# Editing a minibinder against a Rhodobacterales phage integrase family protein

The starting design is a 79-residue helical minibinder that lies against its target mainly through its second and third helices. The target is a phage integrase family protein from Rhodobacterales, possibly just one domain of it.

Target sequence: MPDLTERGFVATKPWPDWMLEALANAPDDVRIAGELIRGTGQRPAASIKMLRSVFKGEWVSITDEKGDKTFDIYCPARLRMLVESLEKGPRHVLAKSENAPRSYDSVEKSFRAWRTTLVDLAKEHGDYARRYTLHALLRRLSGAAGRELQTCRRSSCSARIRSSAV

Starting binder: QLSELRRLLRRVDRLIGDDDYDYDDDERMILNESIDFVLNNYPDDDNDDNYDEAYDKKYDKFKKNPAFFRRYMRRLLSQ

This is the structural model for those sequences.
């Protein structure tokens, strides 16, 4: 690679404020997926597959990546209210049917369609909408105080205490 | 930045083995995120009004042909 600075490499960046604000007006599947990632700090695929049963009032039960340990983290009020607002019949928060979640690929396809609608908004902020992925939402949370402020384990929950396995 | 690309290539290499492989959701996520990373960090020099359309066309091509995407990443690393 010749001079990397002249190629203008664009590192993967966390979501900017303008995109977080726009999420409120996204189609339901994109908005719910985004709020799950935002509120739980879990990877997009894990967030999309979440059962309603893991949401227990102020707490969300999280299973680690190996699937052998479970712990509770604080459930932010905005995510709790969102989950409580959803139709109760389906087993999953982001349901395809009564007993199956949406696939990551189907939600990602919806996300990409929504992201395309943001081209003009991004230009208003001197930015590019395609710079940001669903995973980049998680980077926003881990890079700034956002996710750390929103996630803590039940036994040690206080402002700014990091307790998530993510 | 080349170290991140090498790391992604190692992850993608572990995923892409057979032409008929049916990727699960986690594998599909890793592949799709890797495609977005490459397209954002190694853009073509075409900076025209069709950037978004060209991006989507390349993304769809790589998504449909992960082996081609792997070869593309290897080419980037060899430059």
């Amino acid at each position: 690679m010749p001079d990397l600075t002249e190629r203008g490499f664009v590192a993967t960046k966390p979501w900017p404020d303008w995109m977080l604000e726009a999420l409120a007006n996204a189609p339901d599947d994109v908005r719910i997926a985004g709020e799950l990632i935002r509120g739980t700090g879990q990877r997009p695929a894990a967030s999309i597959k979440m059962l309603r049963s893991v949401f227990k009032g102020e707490w969300v039960s999280i299973t680690d990546e190996k699937g052998d340990k479970t712990f509770d983290i604080y459930c932010p009020a905005r995510l709790r209210m969102l989950v409580e607002s959803l139709e109760k019949g389906p087993r999953h928060v982001l349901a395809k049917s009564e007993n199956a979640p949406r696939s990551y690929d189907s939600v990602e396809k919806s996300f990409r369609a929504w992201r395309t609608t943001l081209v003009d908004l991004a230009k208003e902020h001197g930015d590019y909408a395609r710079r940001y992925t669903l995973h980049a939402l998680l980077r926003r949370l881990s890079g700034a105080a956002g996710r750390e402020l929103q996630t803590c384990r039940r036994s040690s929950c206080s402002a700014r205490i990091r307790s998530s396995a993510v | 930045q080349l170290s991140e690309l090498r790391r992604l290539l190692r992850r993608v290499d572990r995923l892409i083995g057979d032409d008929d492989y049916d990727y699960d959701d986690d594998e599909r996520m890793i592949l799709n995120e890797s495609i977005d990373f490459v397209l954002n960090n190694y853009p073509d020099d075409d900076n025209d009004d069709n950037y978004d359309e060209a991006y989507d066309k390349k993304y769809d091509k790589f998504k449909k042909n992960p082996a081609f995407f792997r070869r593309y990443m290897r080419r980037l690393l060899s430059q």

On helix 2, the binder's Met29 rests on the target's Arg43, Pro44, Ala45 and Tyr104, while binder Asn40 and Asn41 hydrogen bond to the target's backbone. On helix 3, binder Asp52 and Asp56 pair with target arginines.

All structures and effects here are computed, and none has been confirmed by experiment. Each candidate is compared with the parent sequence, meaning the best design so far.

## 1. Asp36 to Ser

The binder's Asp36, on helix 2, forms a salt bridge with the target's Arg115 and touches Thr133, but also lies near the like-charged Glu108.

Serine is predicted to bind about as tightly, so the parent sequence stays. It only grazes Thr133. Losing an attraction and a repulsion together may roughly cancel out.

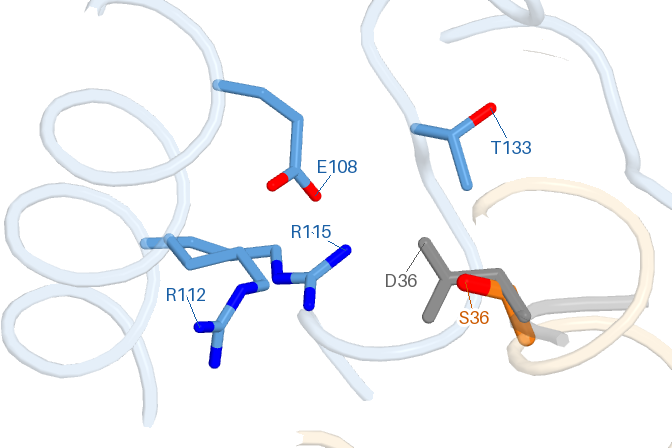
Asp36 to Ser near target Glu108, Arg115 and Thr133, with the old side chain in gray, the new one in orange and target residues in blue. Dashes in these pictures mark polar contacts in a single prediction; the text goes by what most predictions agree on, which may be fewer bonds.

## 2. Asp46 to Pro

Binder Asp46 sits in a loop and has no lasting contact with the target.

The edit is expected to make little difference and is not kept. Proline makes no steady contact either, although the binder shifts and its Asp26 pairs with target Arg43. That new salt bridge comes with no net gain.

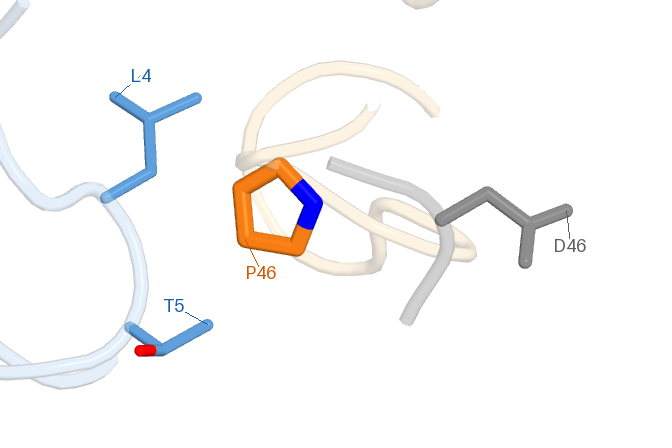
Asp46 to Pro near target Leu4 and Thr5, with the old binder laid onto the new pose.

## 3. Asp25 to Glu and Asp44 to Met

Binder Asp25, on helix 2, touches the target's Ser103 and Tyr104 and hydrogen bonds to the Tyr104 backbone. Binder Asp44 is a loop residue without steady contacts.

This candidate is predicted to bind more tightly and becomes the parent sequence. The binder shifts, placing Glu25 against target Arg43, Pro44 and Ala45, with hydrogen bonds to the Ala45 backbone and His135. Binder Met29 moves onto His135, while binder Asp26 and Glu33 pair with target Arg43 and Arg139.

Backbone NH groups near the start of a helix, as at target Ala45, suit a carboxylate, which may explain the gain. Met44 makes no steady contact, but an indirect contribution remains possible.

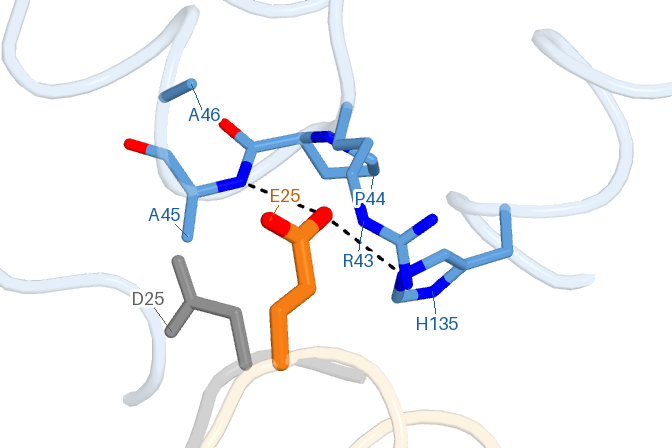
Asp25 to Glu beside target Arg43, Pro44, Ala45, Ala46 and His135, with the old binder laid onto the new pose.

## 4. Arg28 to Tyr

In the parent sequence, Arg28 on the binder's helix 2 leans on target Tyr104.

Tyrosine is expected to help, and it is carried forward. It touches both Tyr104 and Ala45 of the target, though binder Glu33 loses a hydrogen bond to target Thr133. An aromatic ring probably covers this fairly nonpolar patch better than a flexible, charged arginine.

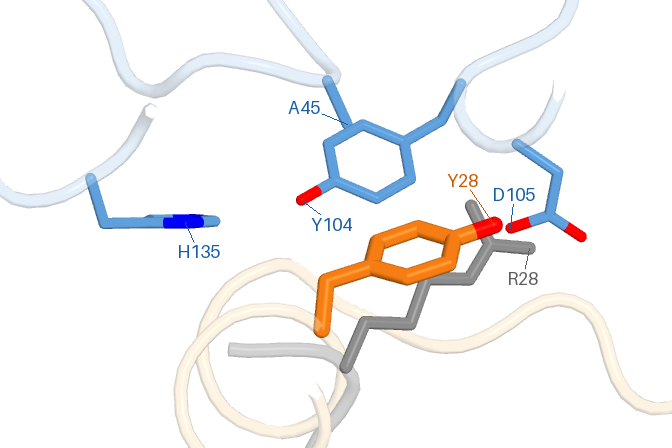
Arg28 to Tyr with target Ala45, Tyr104, Asp105 and His135.

## 5. Phe37 to Ala and Tyr51 to Trp

Binder Phe37, on helix 2, rests against target Phe9, and binder Tyr51, on helix 3, against target Pro2.

Predicted binding is much weaker, and the pair is dropped. Ala37 has no steady contact, and Trp51 only brushes target Tyr128 and Arg130. Binder Glu25 also loses its hydrogen bond to the target's Ala45 backbone. Giving up two aromatic contacts near the target's N-terminus is a plausible cause, though their shares are unknown.

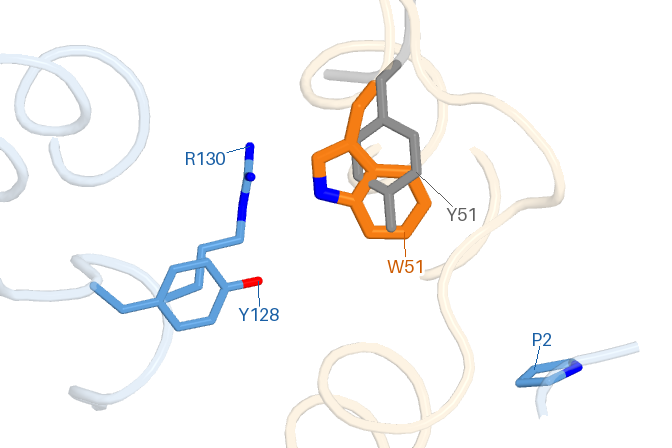
Tyr51 to Trp with target Pro2, Tyr128 and Arg130.

## 6. Asn40 to Phe

On helix 2, binder Asn40 touches target Val10 and Tyr128, and hydrogen bonds to Tyr128 and the Arg130 backbone.

This edit is expected to hurt badly and is not kept. The candidate has no reliable placement on the target. Phenylalanine is bulkier and cannot make the amide's hydrogen bonds, either of which could matter.

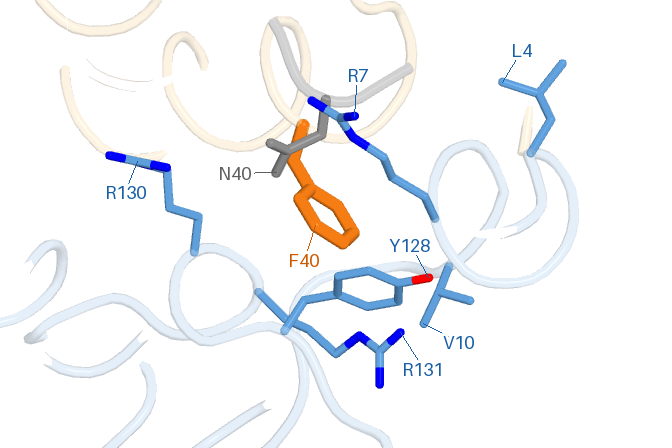
Asn40 to Phe among target Val10, Tyr128, Arg130 and Arg131.

## 7. Glu25 to Asp and Ala67 to Lys

Binder Glu25 lies against target Arg43, Pro44 and Ala45, hydrogen bonding to His135 and the backbones of Ala45 and Ala46. Binder Ala67, on helix 4, has no steady target contact.

Together the edits are expected to help, giving a new parent sequence. Asp25 keeps all those contacts and adds a hydrogen bond from its own backbone to His135, while Lys67 stays clear of the interface. The shorter acid may draw helix 2 closer, but neither edit is tested alone.

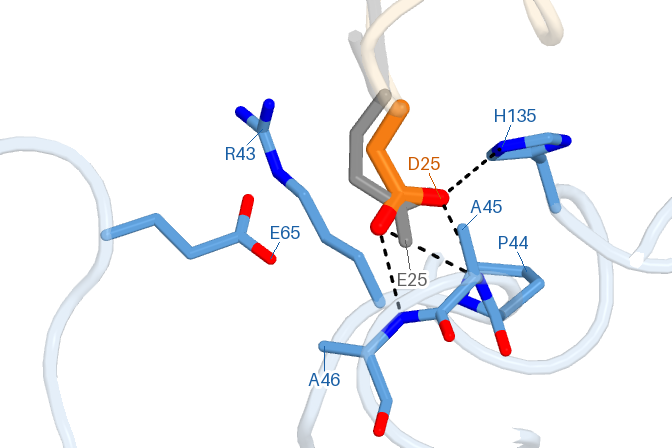
Glu25 to Asp with target Arg43, Pro44, Ala45, Ala46 and His135.

## 8. Met29 to Glu and Asn41 to Leu

Binder Met29 rests on target His135. Binder Asn41 touches target Phe9 and Val10 and hydrogen bonds to the Val10 backbone.

The candidate is predicted to bind far more weakly and is discarded. Leu41 only skims Phe9. The binder shifts, and Glu29 pairs with target Arg43 and bonds to the Ala45 backbone, while binder Asp25 moves back toward target Ser103 and Tyr104. The two acids may be competing for one site, and leucine's missing hydrogen bond may add to the cost.

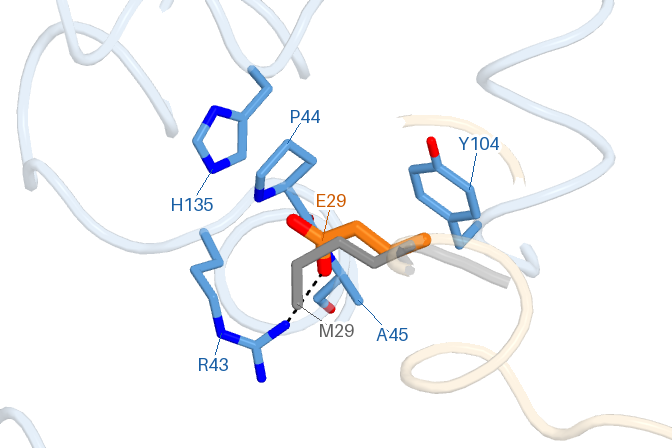
Met29 to Glu with target Arg43, Pro44, Ala45, Tyr104 and His135, the old binder laid onto the new pose.

## 9. Glu27 to Tyr and Met29 to Glu

Binder Glu27, on helix 2, has no steady contact, while Met29 lies on target His135.

Predicted binding again drops sharply, so the parent sequence stands. Tyr27 finds no partner. Glu29 gains a salt bridge to target Arg43 and a hydrogen bond to His135, but the binder shifts and its Asp25 leaves the Ala45 site. These new bonds seem a poor trade for the old arrangement.

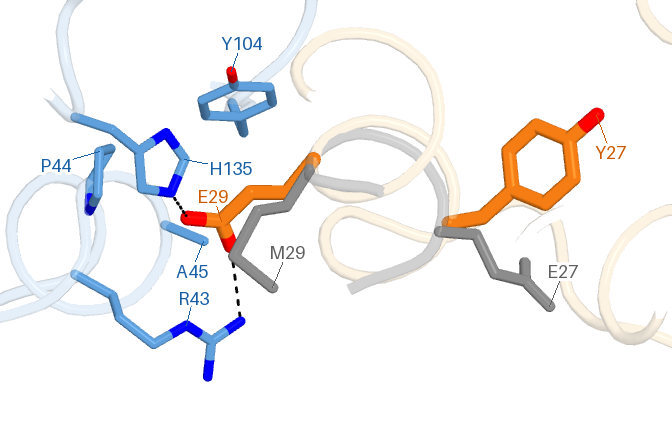
Met29 to Glu and Glu27 to Tyr with target Arg43, Ala45, Tyr104 and His135, the old binder laid onto the new pose.

## 10. Met29 to Glu and Asn40 to Phe

These edits replace binder Met29, on target His135, and binder Asn40, which bonds to target Tyr128 and the Arg130 backbone.

The combination is expected to hurt and is not adopted. Glu29 again displaces binder Asp25. In the shifted pose, Phe40 lies against target Tyr128, Arg130 and Arg131 without hydrogen bonding, so the ring can be accommodated. The contacts do not explain why the loss is milder than for either edit's earlier appearances.

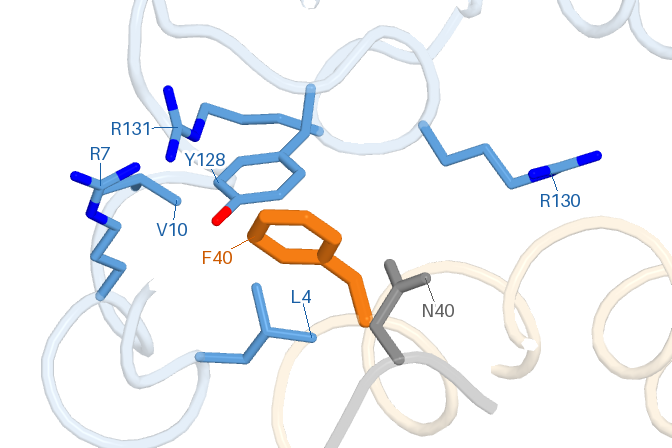
Asn40 to Phe with target Val10, Tyr128, Arg130 and Arg131.

## 11. Gln1 to Arg and Tyr59 to Met

The binder's N-terminal Gln1 touches target Phe9. Its Tyr59, on helix 3, hydrogen bonds to target Glu108 and lies against Arg112.

Much weaker binding is predicted, and both edits are dropped. No dependable pose emerges. Methionine lacks tyrosine's hydroxyl and flat ring, which could matter, but the added charge at position 1 may also contribute.

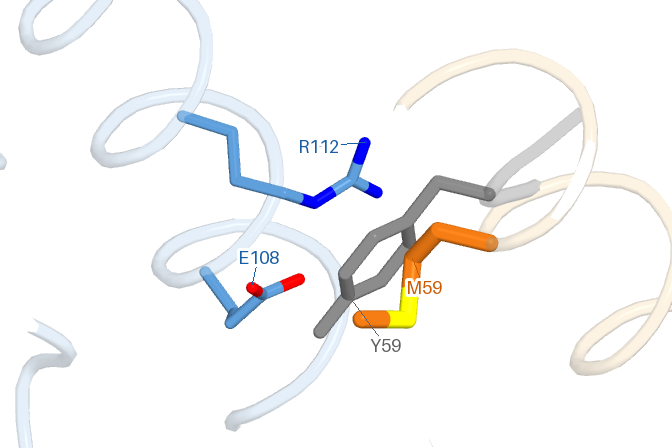
Tyr59 to Met beside target Glu108 and Arg112.

## 12. Glu33 to Gln and Asp56 to Glu

Binder Glu33 touches target Thr12 and Thr133 and pairs with Arg139. Binder Asp56, on helix 3, pairs with target Arg112.

These conservative edits are expected to hurt a great deal and are not kept. Gln33 turns to target His135, while Glu56 reaches both Arg112 and Arg115. The binder shifts, and its Asp25 leaves the Ala45 site. That loss and the missing Arg139 salt bridge probably outweigh the extra pairing on helix 3.

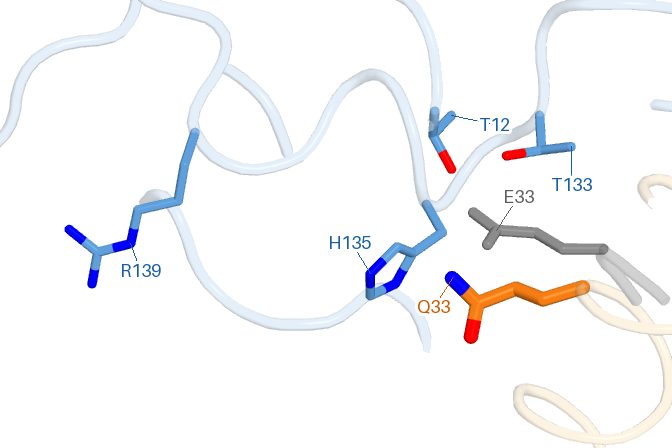
Glu33 to Gln with target Thr12, Thr133, His135 and Arg139.

## 13. Met29 to Glu and Asp46 to Pro

Binder Met29 contacts target His135, and binder Asp46 has no steady partner.

This candidate is predicted to bind much more weakly, leaving the parent sequence in place. Pro46 just grazes target Arg7, and Glu29 once more takes the Ala45 site from binder Asp25 as the pose shifts. Since proline alone was neutral in the starting design, Glu29 is the likelier cause.

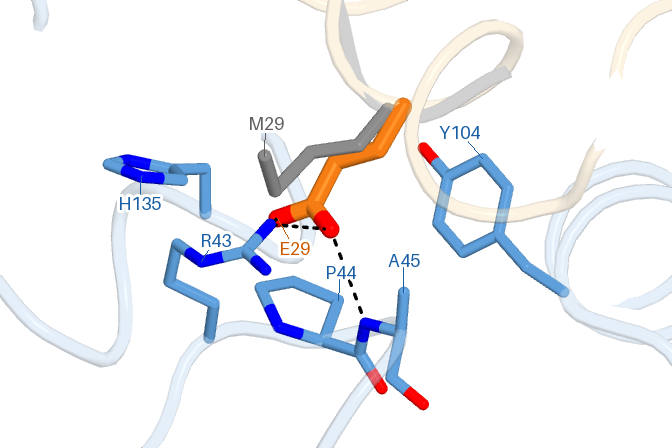
Met29 to Glu with target Arg43, Pro44, Ala45, Tyr104 and His135, the old binder laid onto the new pose.

## 14. Tyr55 to Glu and Asp60 to Val

On helix 3, binder Tyr55 lies against target Arg130, and binder Asp60 pairs with target Lys109 and Arg112.

A large loss in binding is predicted, so neither edit is retained. The binder cannot be placed with confidence. Valine cannot form salt bridges, and glutamate may be a poor substitute for a ring lying along an arginine.

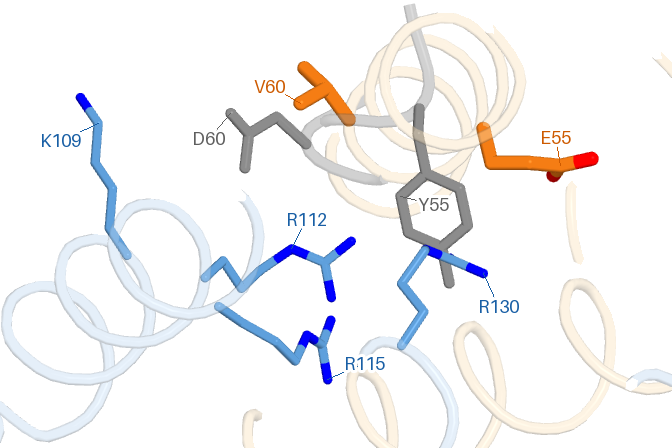
Tyr55 to Glu and Asp60 to Val with target Lys109, Arg112, Arg115 and Arg130.

## 15. Asp25 to Phe and Glu33 to Lys

Binder Asp25 bonds to target His135 and the Ala45 and Ala46 backbones, while binder Glu33 pairs with target Arg139.

The edits are expected to hurt severely and are rejected. The pose is uncertain. Phenylalanine cannot accept those backbone hydrogen bonds, and lysine would put a positive charge near Arg139, so either could be responsible.

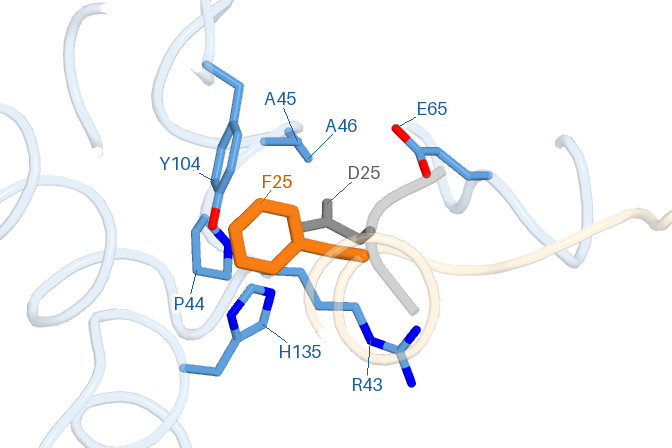
Asp25 to Phe with target Arg43, Ala45, Ala46 and His135, the variant laid onto the earlier design's pose.

## 16. Asn32 to Gln and Lys63 to Ile

Binder Asn32, on helix 2, hydrogen bonds to target Tyr104 and touches Glu108. Binder Lys63, on helix 3, pairs with target Asp105 and Glu108, though it lies near Arg112.

Binding is predicted to be far weaker, and the parent sequence is unchanged. No reliable pose is found. Isoleucine would forfeit both salt bridges, and the longer glutamine may misplace its amide.

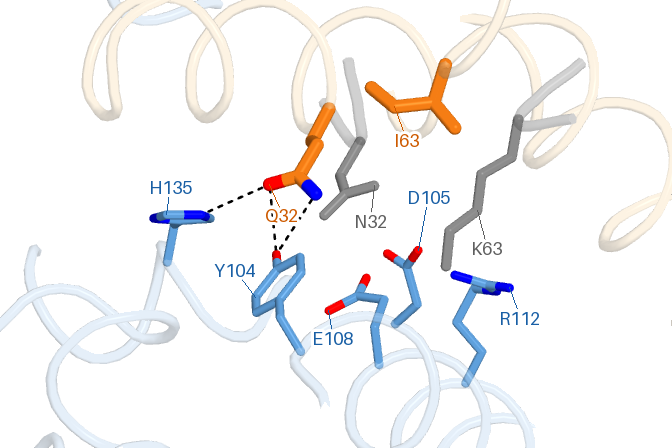
Asn32 to Gln and Lys63 to Ile with target Tyr104, Asp105, Glu108 and Arg112.

## 17. Met29 to Ser and Asn40 to Val

Binder Met29 rests on target His135, while binder Asn40 touches target Val10 and bonds to Tyr128 and the Arg130 backbone.

This pair is expected to hurt considerably and is set aside. Ser29 still touches His135, but Val40 keeps only a contact with Tyr128. Valine and phenylalanine both lack the amide, suggesting that hydrogen bonding matters at position 40, although the smaller residue at 29 may share the cost.

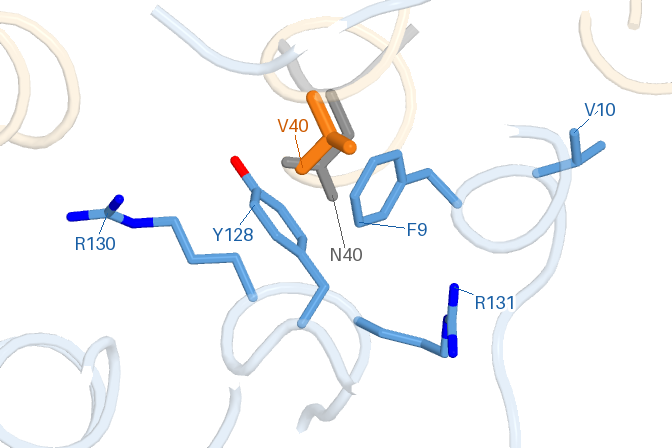
Asn40 to Val with target Val10, Tyr128 and Arg130.

## 18. Asp56 to Glu and Lys63 to Glu

Binder Asp56 pairs with target Arg112, and binder Lys63 with target Asp105 and Glu108.

The candidate is predicted to bind much more weakly and is not kept. It has no trustworthy pose. Glu63 would face two acids, making repulsion a likely factor. However, Glu56 also appears in candidate 12, so it cannot be cleared.

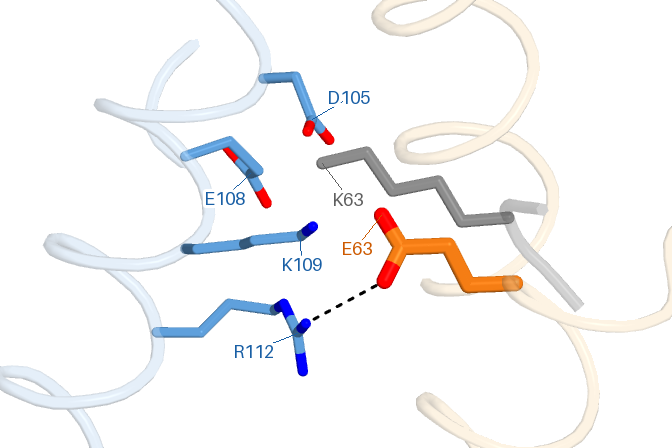
Lys63 to Glu with target Asp105, Glu108, Lys109 and Arg112.

## What this target wants from a binder

The best design overall is candidate 7, which has a confidently modelled interface and is predicted to bind far more tightly than the start.

Final binder: QLSELRRLLRRVDRLIGDDDYDYDDDEYMILNESIDFVLNNYPMDDNDDNYDEAYDKKYDKFKKNPKFFRRYMRRLLSQ

Its net edits are Arg28 to Tyr, Asp44 to Met and Ala67 to Lys, and only Tyr28 makes steady contact with the target. Binder position 25 is aspartate again, but now occupies a different site.

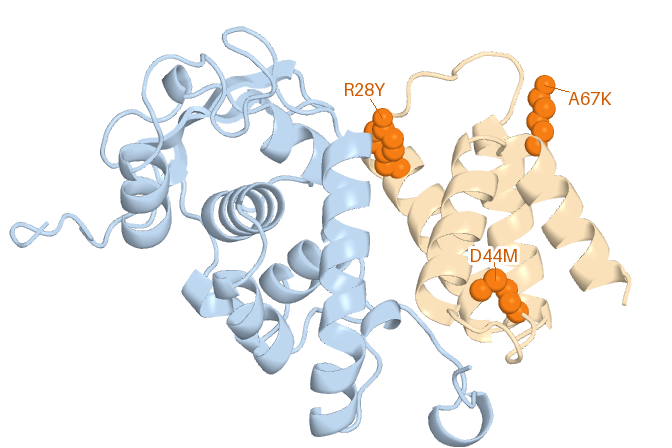
The whole final complex, with the target in pale blue, the binder in pale orange and side chains that differ from the start as orange spheres.

On the binder's helix 2, the predictions favor an acid at 25 against the target's Ala45 and Ala46 backbone, and tyrosine at 28 over target Ala45 and Tyr104. They also favor keeping Met29 on target His135, Glu33 near target Arg139, and the amides of Asn40 and Asn41 against the target's backbone. Binder position 36 tolerates serine, at least in the starting design.

On helix 3, the favored pattern complements the target's charges: binder acids at 52, 56 and 60 face target Arg130, Arg112 and Lys109, and binder Lys63 faces target Asp105 and Glu108. Aromatic rings at binder positions 37, 51, 55 and 59 appear worth keeping. Much of this rests on paired edits, so individual contributions are uncertain.

The predictions argue against glutamate at binder position 29, nonpolar side chains at 40, and removing or reversing the charges at 33, 60 and 63. They also disfavor gaining a new salt bridge at the price of pulling Asp25 from its site.